The target was transketolase from Cyanophyceae.

Target sequence: MSFLTTFKTSSIILLSTFLAAPVIAHNVEISNDVAATFHITPNHNPQAGKSTQAWFALTRRGGASIPLSECNCALKVYAVPRSQTAQPVLNPPLKAINVEKYREIPGADIVFPQPGAYELEITGTAKDNSSFSPFKLTYSVNVGR

Starting minibinder sequence: DDYYKDEVQAYIILFFEVPPSRKEIKNMYKRLKELEKEIPEEDEEARKLAKKLLKKIEEALSQ

A model of the two together, with the target as the first chain:
Amino acid sequence: MSFLTTFKTSSIILLSTFLAAPVIAHNVEISNDVAATFHITPNHNPQAGKSTQAWFALTRRGGASIPLSECNCALKVYAVPRSQTAQPVLNPPLKAINVEKYREIPGADIVFPQPGAYELEITGTAKDNSSFSPFKLTYSVNVGR
Amino acid sequence: DDYYKDEVQAYIILFFEVPPSRKEIKNMYKRLKELEKEIPEEDEEARKLAKKLLKKIEEALSQ
Repeated sequence: MSFLTTFKTSSIILLSTFLAAPVIAHNVEISNDVAATFHITPNHNPQAGKSTQAWFALTRRGGASIPLSECNCALKVYAVPRSQTAQPVLNPPLKAINVEKYREIPGADIVFPQPGAYELEITGTAKDNSSFSPFKLTYSVNVGR
Repeated sequence: DDYYKDEVQAYIILFFEVPPSRKEIKNMYKRLKELEKEIPEEDEEARKLAKKLLKKIEEALSQ
């Protein structure tokens, strides 16, 4: 009688001295192999009815920046609470901008129609179909009066 | 709002959560060395994290 032993890879919880990575920037999220830094003016406290600039610095595995020209990127804005079938309240066009030391990154001018909570959803695919994986990231924004 | 903090955070996340190839590790090393020059002397937390990540990258390169 033969036993076929299936070795299941058990994640051994490493009780290691490996520190939980400290967070020095809370506006950086990862989707697949793309990390995205999000900023919105002013100081993440935009006002309804006023023109606001949002931008996303995209960094792929290996540390290279992804400029807008290499991305099929789209930005959608949803009011919160958001149902599974909700439609975006805004679809701001993305444009390439230079800000801080970032060059040619996705940016958008947004006018939020009312105060409230919103989710900004950026999606993207590589124009060359290979340099990075498709990504989808959401960021919460509270819009004041 | 500090470019260097955002980039250090992005590198930490990418290095540990998305296993890089050896070529990608070499590229991250070069880019992180340049980024380290951007970190103000007075920001000890960011400098410490960048140096710690550099050591991990150097260990990965030495394998």

All structures and binding outcomes described here were predicted by computer rather than measured.

## Trial 1: D6L

The binder replacement D6L underperformed the starting design by a wide margin in silico. D6, in helix 1, had rested against target T37 and hydrogen-bonded to target H39, while the variant had no reliable pose. Leucine removed a negative charge near target E100 but could not make that hydrogen bond, which probably mattered more.

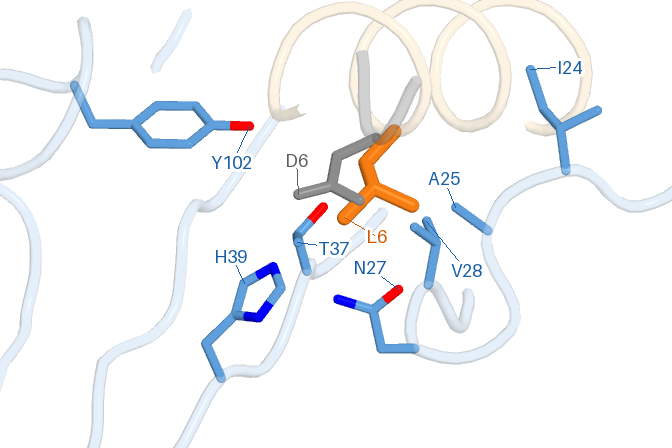
D6L laid onto the earlier pose near target T37 and H39, with the old side chain gray, the new one orange and target residues blue. These views use one predicted model apiece and draw its polar contacts as dashes; the discussion ignores those that don't recur across predictions.

## Trial 2: A10V, L14Q, K52L

Together, A10V, L14Q and K52L greatly underperformed the parent, still the starting design. In helix 1, L14 had packed against target A35, T59 and R60, and A10 had grazed target V28, A35 and T59. K52, in helix 3, had no consistent partner. The variant could not be placed with confidence, perhaps because glutamine was too polar or valine too bulky.

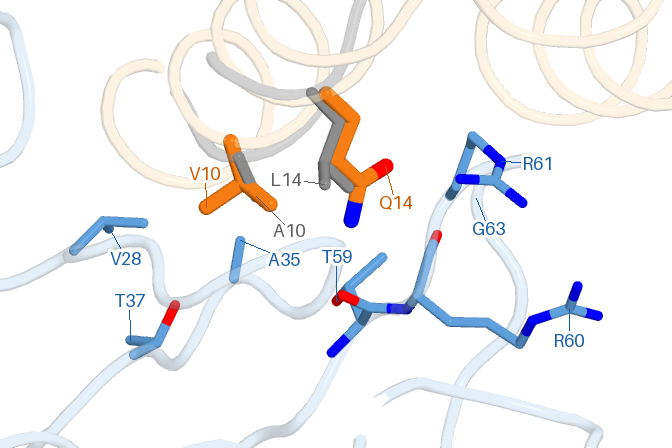
L14Q and A10V laid onto the earlier pose near target V28, A35, T59 and R60.

## Trial 3: Y11H, L14Q, K52Y

The replacements Y11H, L14Q and K52Y underperformed badly in silico. Binder Y11 had lain against target G63 and hydrogen-bonded to its backbone, a reach the shorter histidine might have lacked. No dependable pose emerged. L14Q was a shared suspect with the previous trial, although neither isolated it.

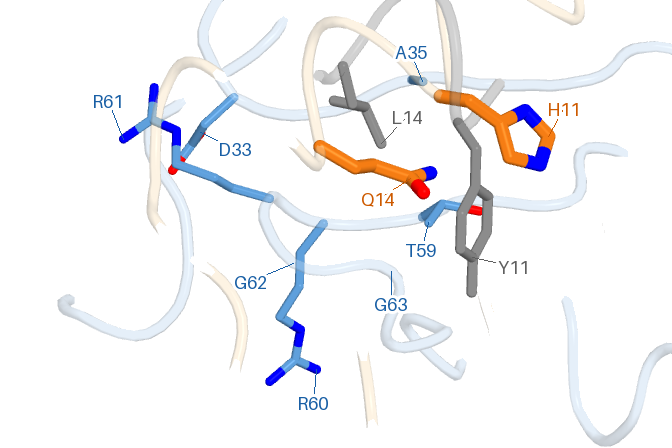
L14Q and Y11H with target A35, T59, R60 and G63.

## Trial 4: Q9W, L14W, P20Q

The parent far outperformed a variant carrying Q9W, L14W and P20Q. Binder Q9 had hydrogen-bonded to the backbone of target I24 and A25, while loop residue P20 only brushed target R61. Two tryptophans may have overcrowded the binding face of helix 1, but the pose was too uncertain to confirm this.

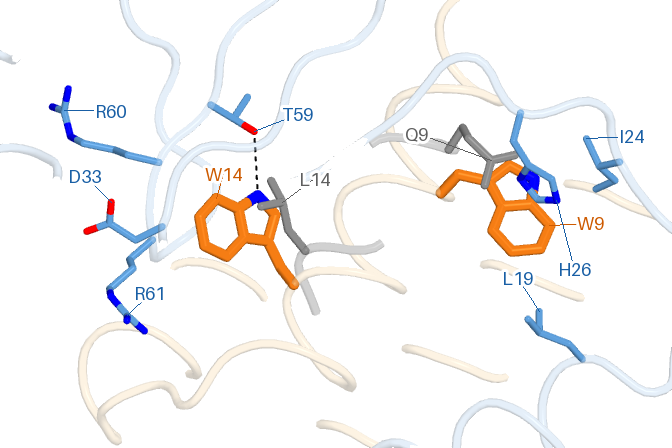
L14W and Q9W with target I24, H26, T59 and R60.

## Trial 5: Y3Q, K5E, F16W

Combining Y3Q, K5E and F16W gave a design that strongly underperformed. All three helix 1 positions had touched the target: Y3 at K101 and Y102, K5 at I24, and F16 at F18. With no trustworthy pose, the loss could not be traced to one contact.

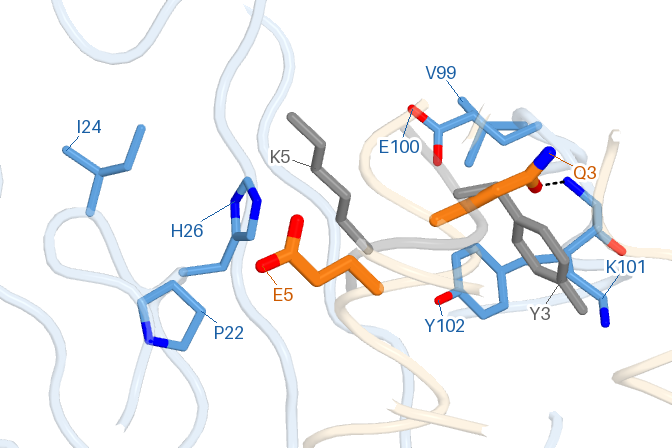
Y3Q and K5E with target I24, K101 and Y102.

## Trial 6: K5E

K5E alone also underperformed heavily in silico. The lysine had leaned on target I24, whereas glutamate found no lasting partner. The binder shifted, losing the hydrogen bonds from its D1 to target H39 and from its E7 to target Y102. The charge reversal thus seemed to disturb the interface well beyond its own position.

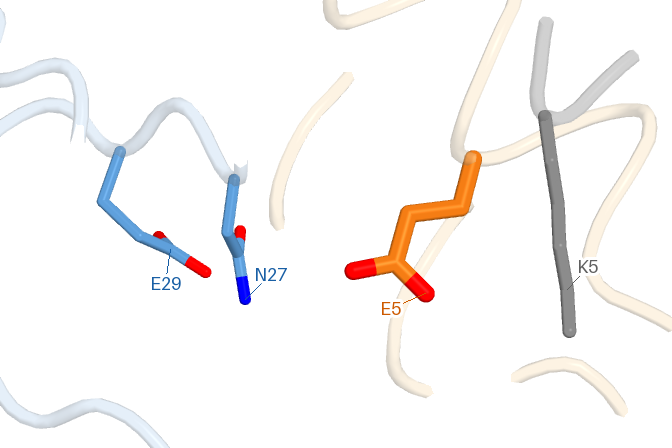
K5E near target N27 and E29, with the old binder laid onto the new pose.

## Trial 7: P19Q, L49M, K52Q

With P19Q, L49M and K52Q, the design outperformed the parent in silico, and all three were carried forward. In helix 3, M49 met target V23, where leucine had met P22 and I24. Neither new glutamine held a steady contact. Elsewhere, binder Y3 moved from target K101 and Y102 to H39, W55 and E100, and binder K5 left target I24. The new seat for Y3 may have helped, but no single replacement could be credited.

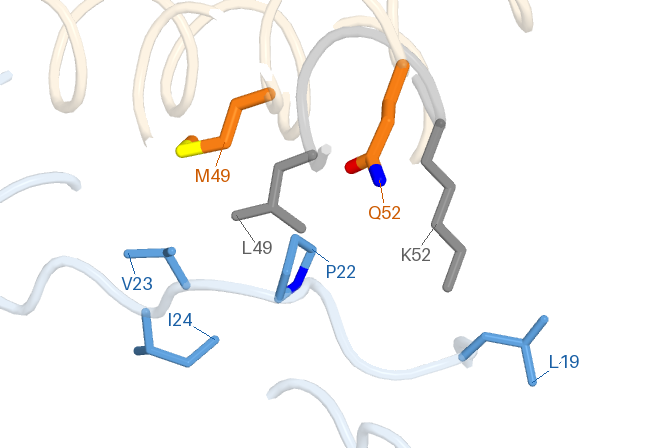
L49M and K52Q with target P22, V23 and I24.

## Trial 8: L14V

L14V greatly underperformed the new parent. Leucine had reached target A35, T59 and R60, and valine left the binder without a convincing pose. Hydrophobicity alone was apparently insufficient, since valine is shorter, branches close to the backbone and is less suited to a helix.

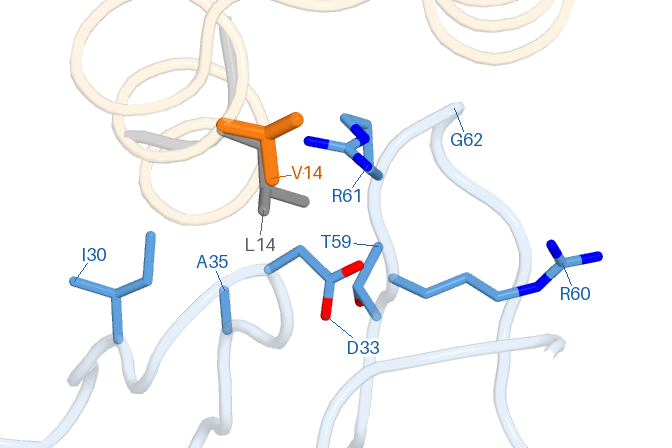
L14V laid onto the earlier pose near target A35, T59 and R60.

## Trial 9: E24A

The helix 2 replacement E24A underperformed severely in silico. Glutamate had formed a salt bridge with target R61 and packed against R61 and G62. Alanine offered neither the charge nor the reach, which plausibly explained why no reliable pose remained.

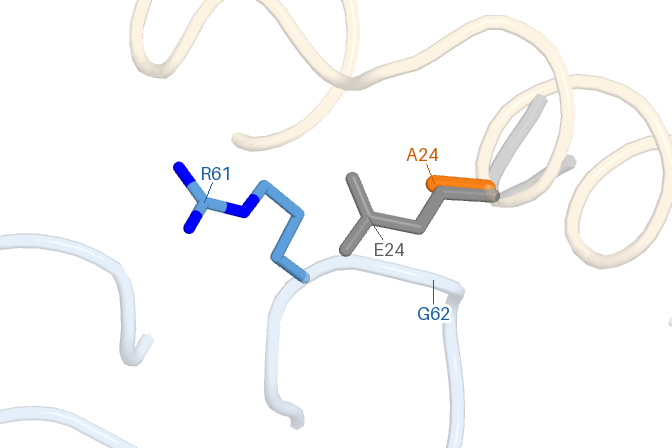
E24A laid onto the earlier pose beside target R61 and G62.

## Trial 10: L14F, F16E, E17Y

A variant with L14F, F16E and E17Y underperformed by a large margin. In the parent, L14 sat against target A35, T59 and R60, E17 touched target F18, and F16 had no stable contact. The variant's placement was uncertain. As with tryptophan, an aromatic ring may have fitted poorly at position 14, though the other replacements could have contributed.

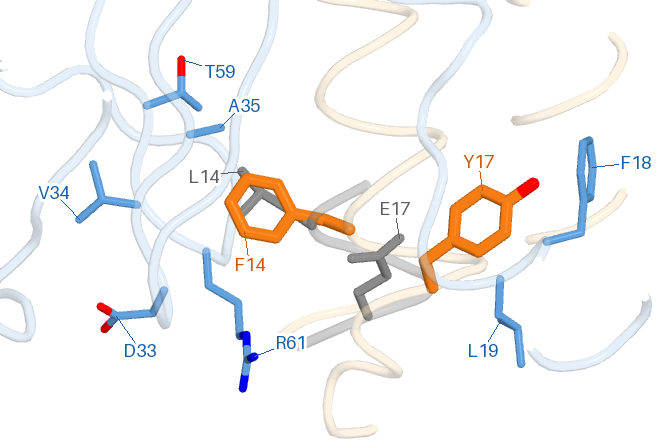
L14F and E17Y with target F18, A35, T59 and R61.

## Trial 11: V18A

V18A outperformed the parent in silico and was kept. This binder loop residue gave up its contact with target D33, but still touched target R61 and hydrogen-bonded to it through the binder backbone. Meanwhile, binder L14 gained contacts with target I30 and R61. The smaller side chain probably let that leucine settle more closely against the target.

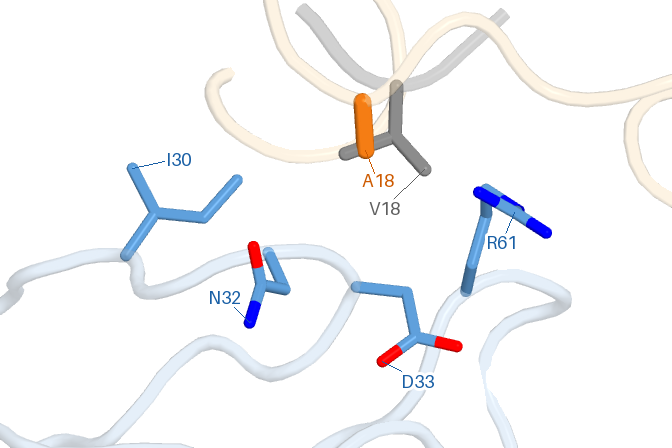
V18A with target I30, D33 and R61.

## Trial 12: D1E, Y4F, M28R

D1E, Y4F and M28R together sharply underperformed the updated parent. Binder D1 had touched target H39, Y4 had touched target K101, and M28 in helix 2 had covered target G62. No credible pose was found. An arginine near target R60 and R61 might have been repelled, but it was not tested separately.

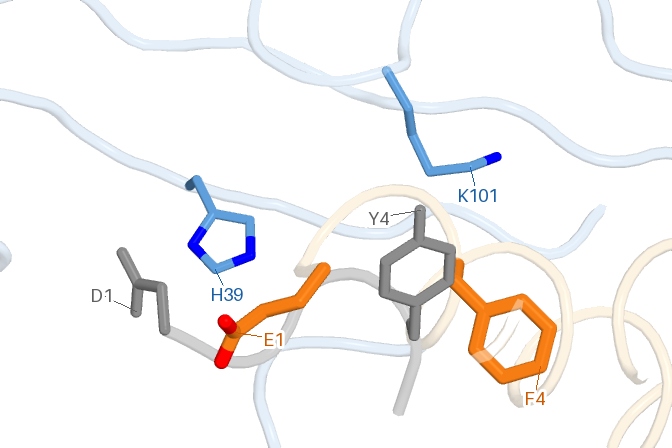
D1E and Y4F laid onto the earlier pose beside target H39 and K101.

## Trial 13: Q9E, A10G, E17Q

In silico, the set Q9E, A10G and E17Q underperformed greatly. Binder positions 9 and 17 had packed against target V28 and I30 respectively, and now only skimmed them. Position 10 lost its faint contact with target T59. Helix 1 appeared to have loosened from this hydrophobic patch, and glycine may also have destabilized the helix itself.

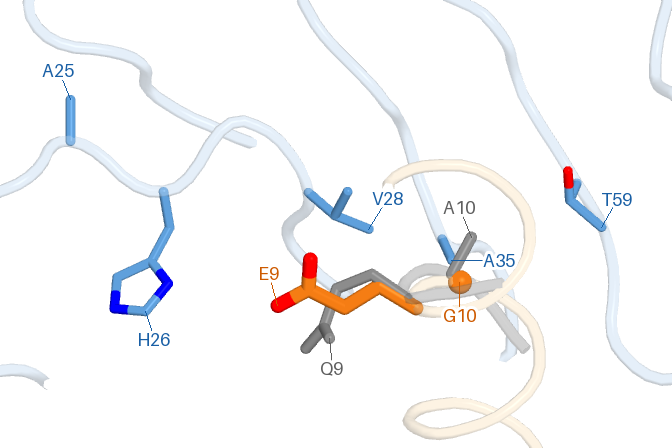
A10G and Q9E with target V28, A35 and T59.

## Trial 14: D6E, Y11F, Q19L

The parent outperformed the combination of D6E, Y11F and Q19L by a long way. Binder E6 kept the hydrogen bonds to target N27 and H39 and added one to Y102, but lay near the like charge of target E100. Lacking a hydroxyl, F11 lost the bond to the target G63 backbone, while position 19 still only grazed target R61. The pose shifted, and binder Y3 left target H39 and W55. These losses seemingly outweighed the added bond.

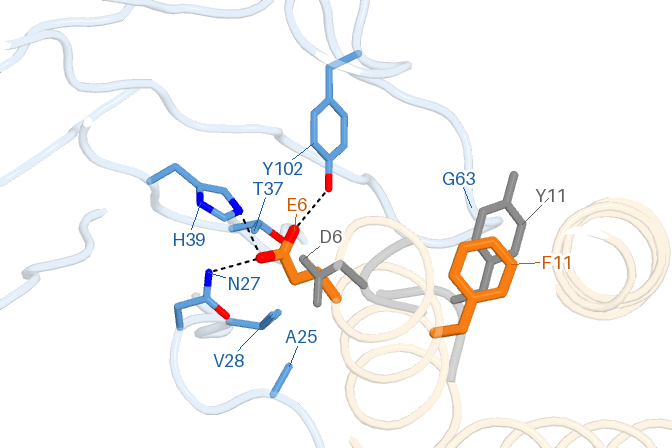
D6E and Y11F with target N27, H39, G63 and Y102.

## Trial 15: Q19R

Q19R roughly matched the parent in silico and was not adopted. Both glutamine and arginine made only glancing contact with target R61, suggesting that this loop side chain contributed little to the interface.

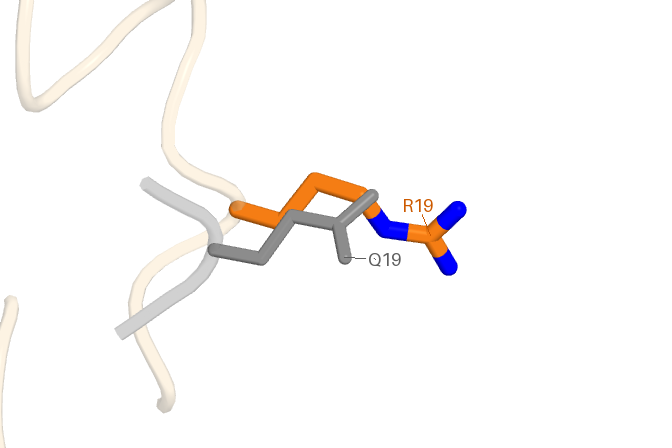
Q19R, with no target residue near enough to be drawn.

## Trial 16: L14S, A18R, R31H

The design carrying L14S, A18R and R31H underperformed drastically. Binder L14 had nestled among target I30, V34, A35, T59, R60 and R61, and serine held none of them. In a different pose, R18 brushed target A21 and P22, while position 31 traded target G62, G63 and A64 for the target's own L14 and F18. Changing several anchoring residues at once probably dislodged the binder.

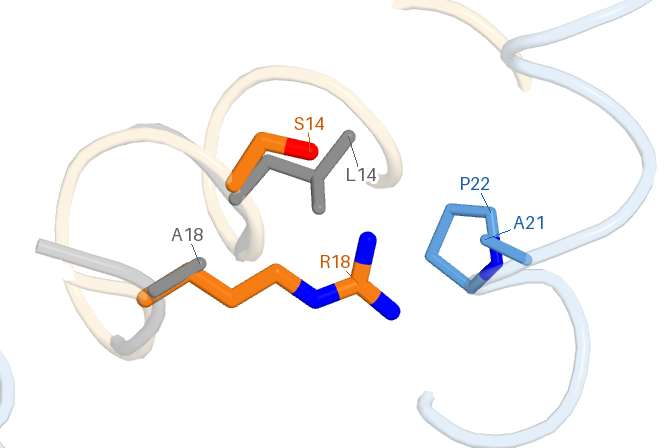
L14S and A18R near target A21 and P22, with the old binder laid onto the new pose.

## Trial 17: Y3I, D6E, A18G

Y3I, D6E and A18G underperformed the parent in silico. Binder I3 touched target E100 and Y102 but lacked tyrosine's contacts with H39 and W55. E6 preserved the hydrogen bonds to target N27 and H39, and G18 kept its backbone bond to target R61 without packing against it. Since those bonds survived, lost packing or a more flexible loop seemed the likelier cause.

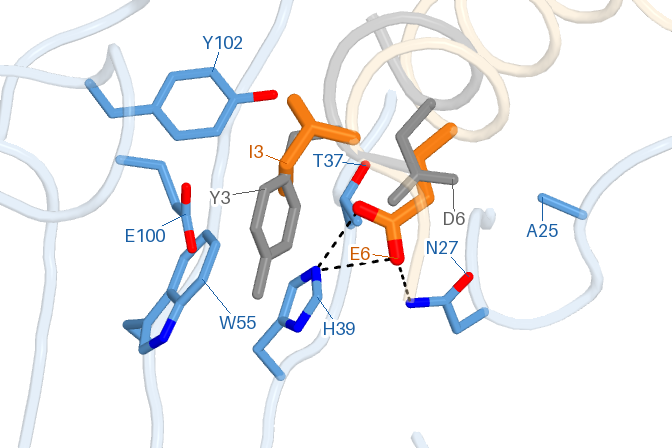
D6E and Y3I with target N27, H39, W55, E100 and Y102.

## Trial 18: I13M

I13M performed about level with the parent, which was retained. Like isoleucine, methionine covered target V28 and I30 from helix 1. It also reached target E29, and binder E7 gained a hydrogen bond to target Y102. The contacts did not explain why these additions brought no benefit.

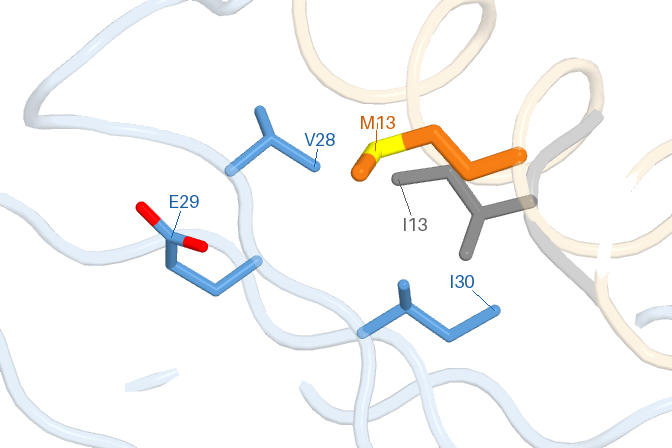
I13M with target V28, E29 and I30.

## The final design

The best design came from trial 11. It carried V18A, P19Q, L49M and K52Q, had a confidently predicted interface, and far outperformed the starting design in silico.

Final sequence: DDYYKDEVQAYIILFFEAQPSRKEIKNMYKRLKELEKEIPEEDEEARKMAKQLLKKIEEALSQ

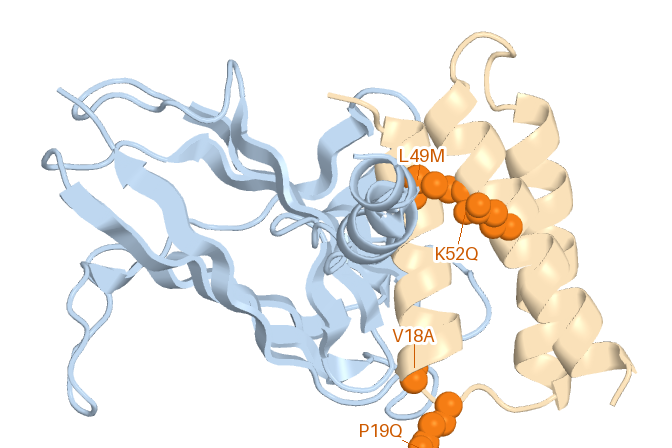
The whole final complex, with the target pale blue, the binder pale orange and side chains that differ from the start as orange spheres.

## What the predictions favored

The predictions favored a helix lying against the target's strands, with leucine at binder position 14 among target I30, A35 and T59 to R61. Every variant that replaced this leucine did far worse, although only valine was tested alone. Position 13 accepted either isoleucine or methionine over target V28 and I30.

Near target H39, the preferred binder had a hydrogen-bonding aspartate at position 6 and, on less direct evidence, tyrosine at position 3. Around the target loop from R61 to A64, it used glutamate at 24 for a salt bridge and a small alanine at 18. Binder Y11 and R31 supplied hydrogen bonds to that loop's backbone, though neither was tested individually. Position 19 tolerated glutamine or arginine, and Q19, M49 and Q52 were supported only as a group.

The clearest things to avoid for predicted binding were leucine at 6, glutamate at 5, valine at 14 and alanine at 24. Combinations that introduced glycine or removed the Y11 hydroxyl were also disfavored, and extra contacts alone did not ensure a better prediction.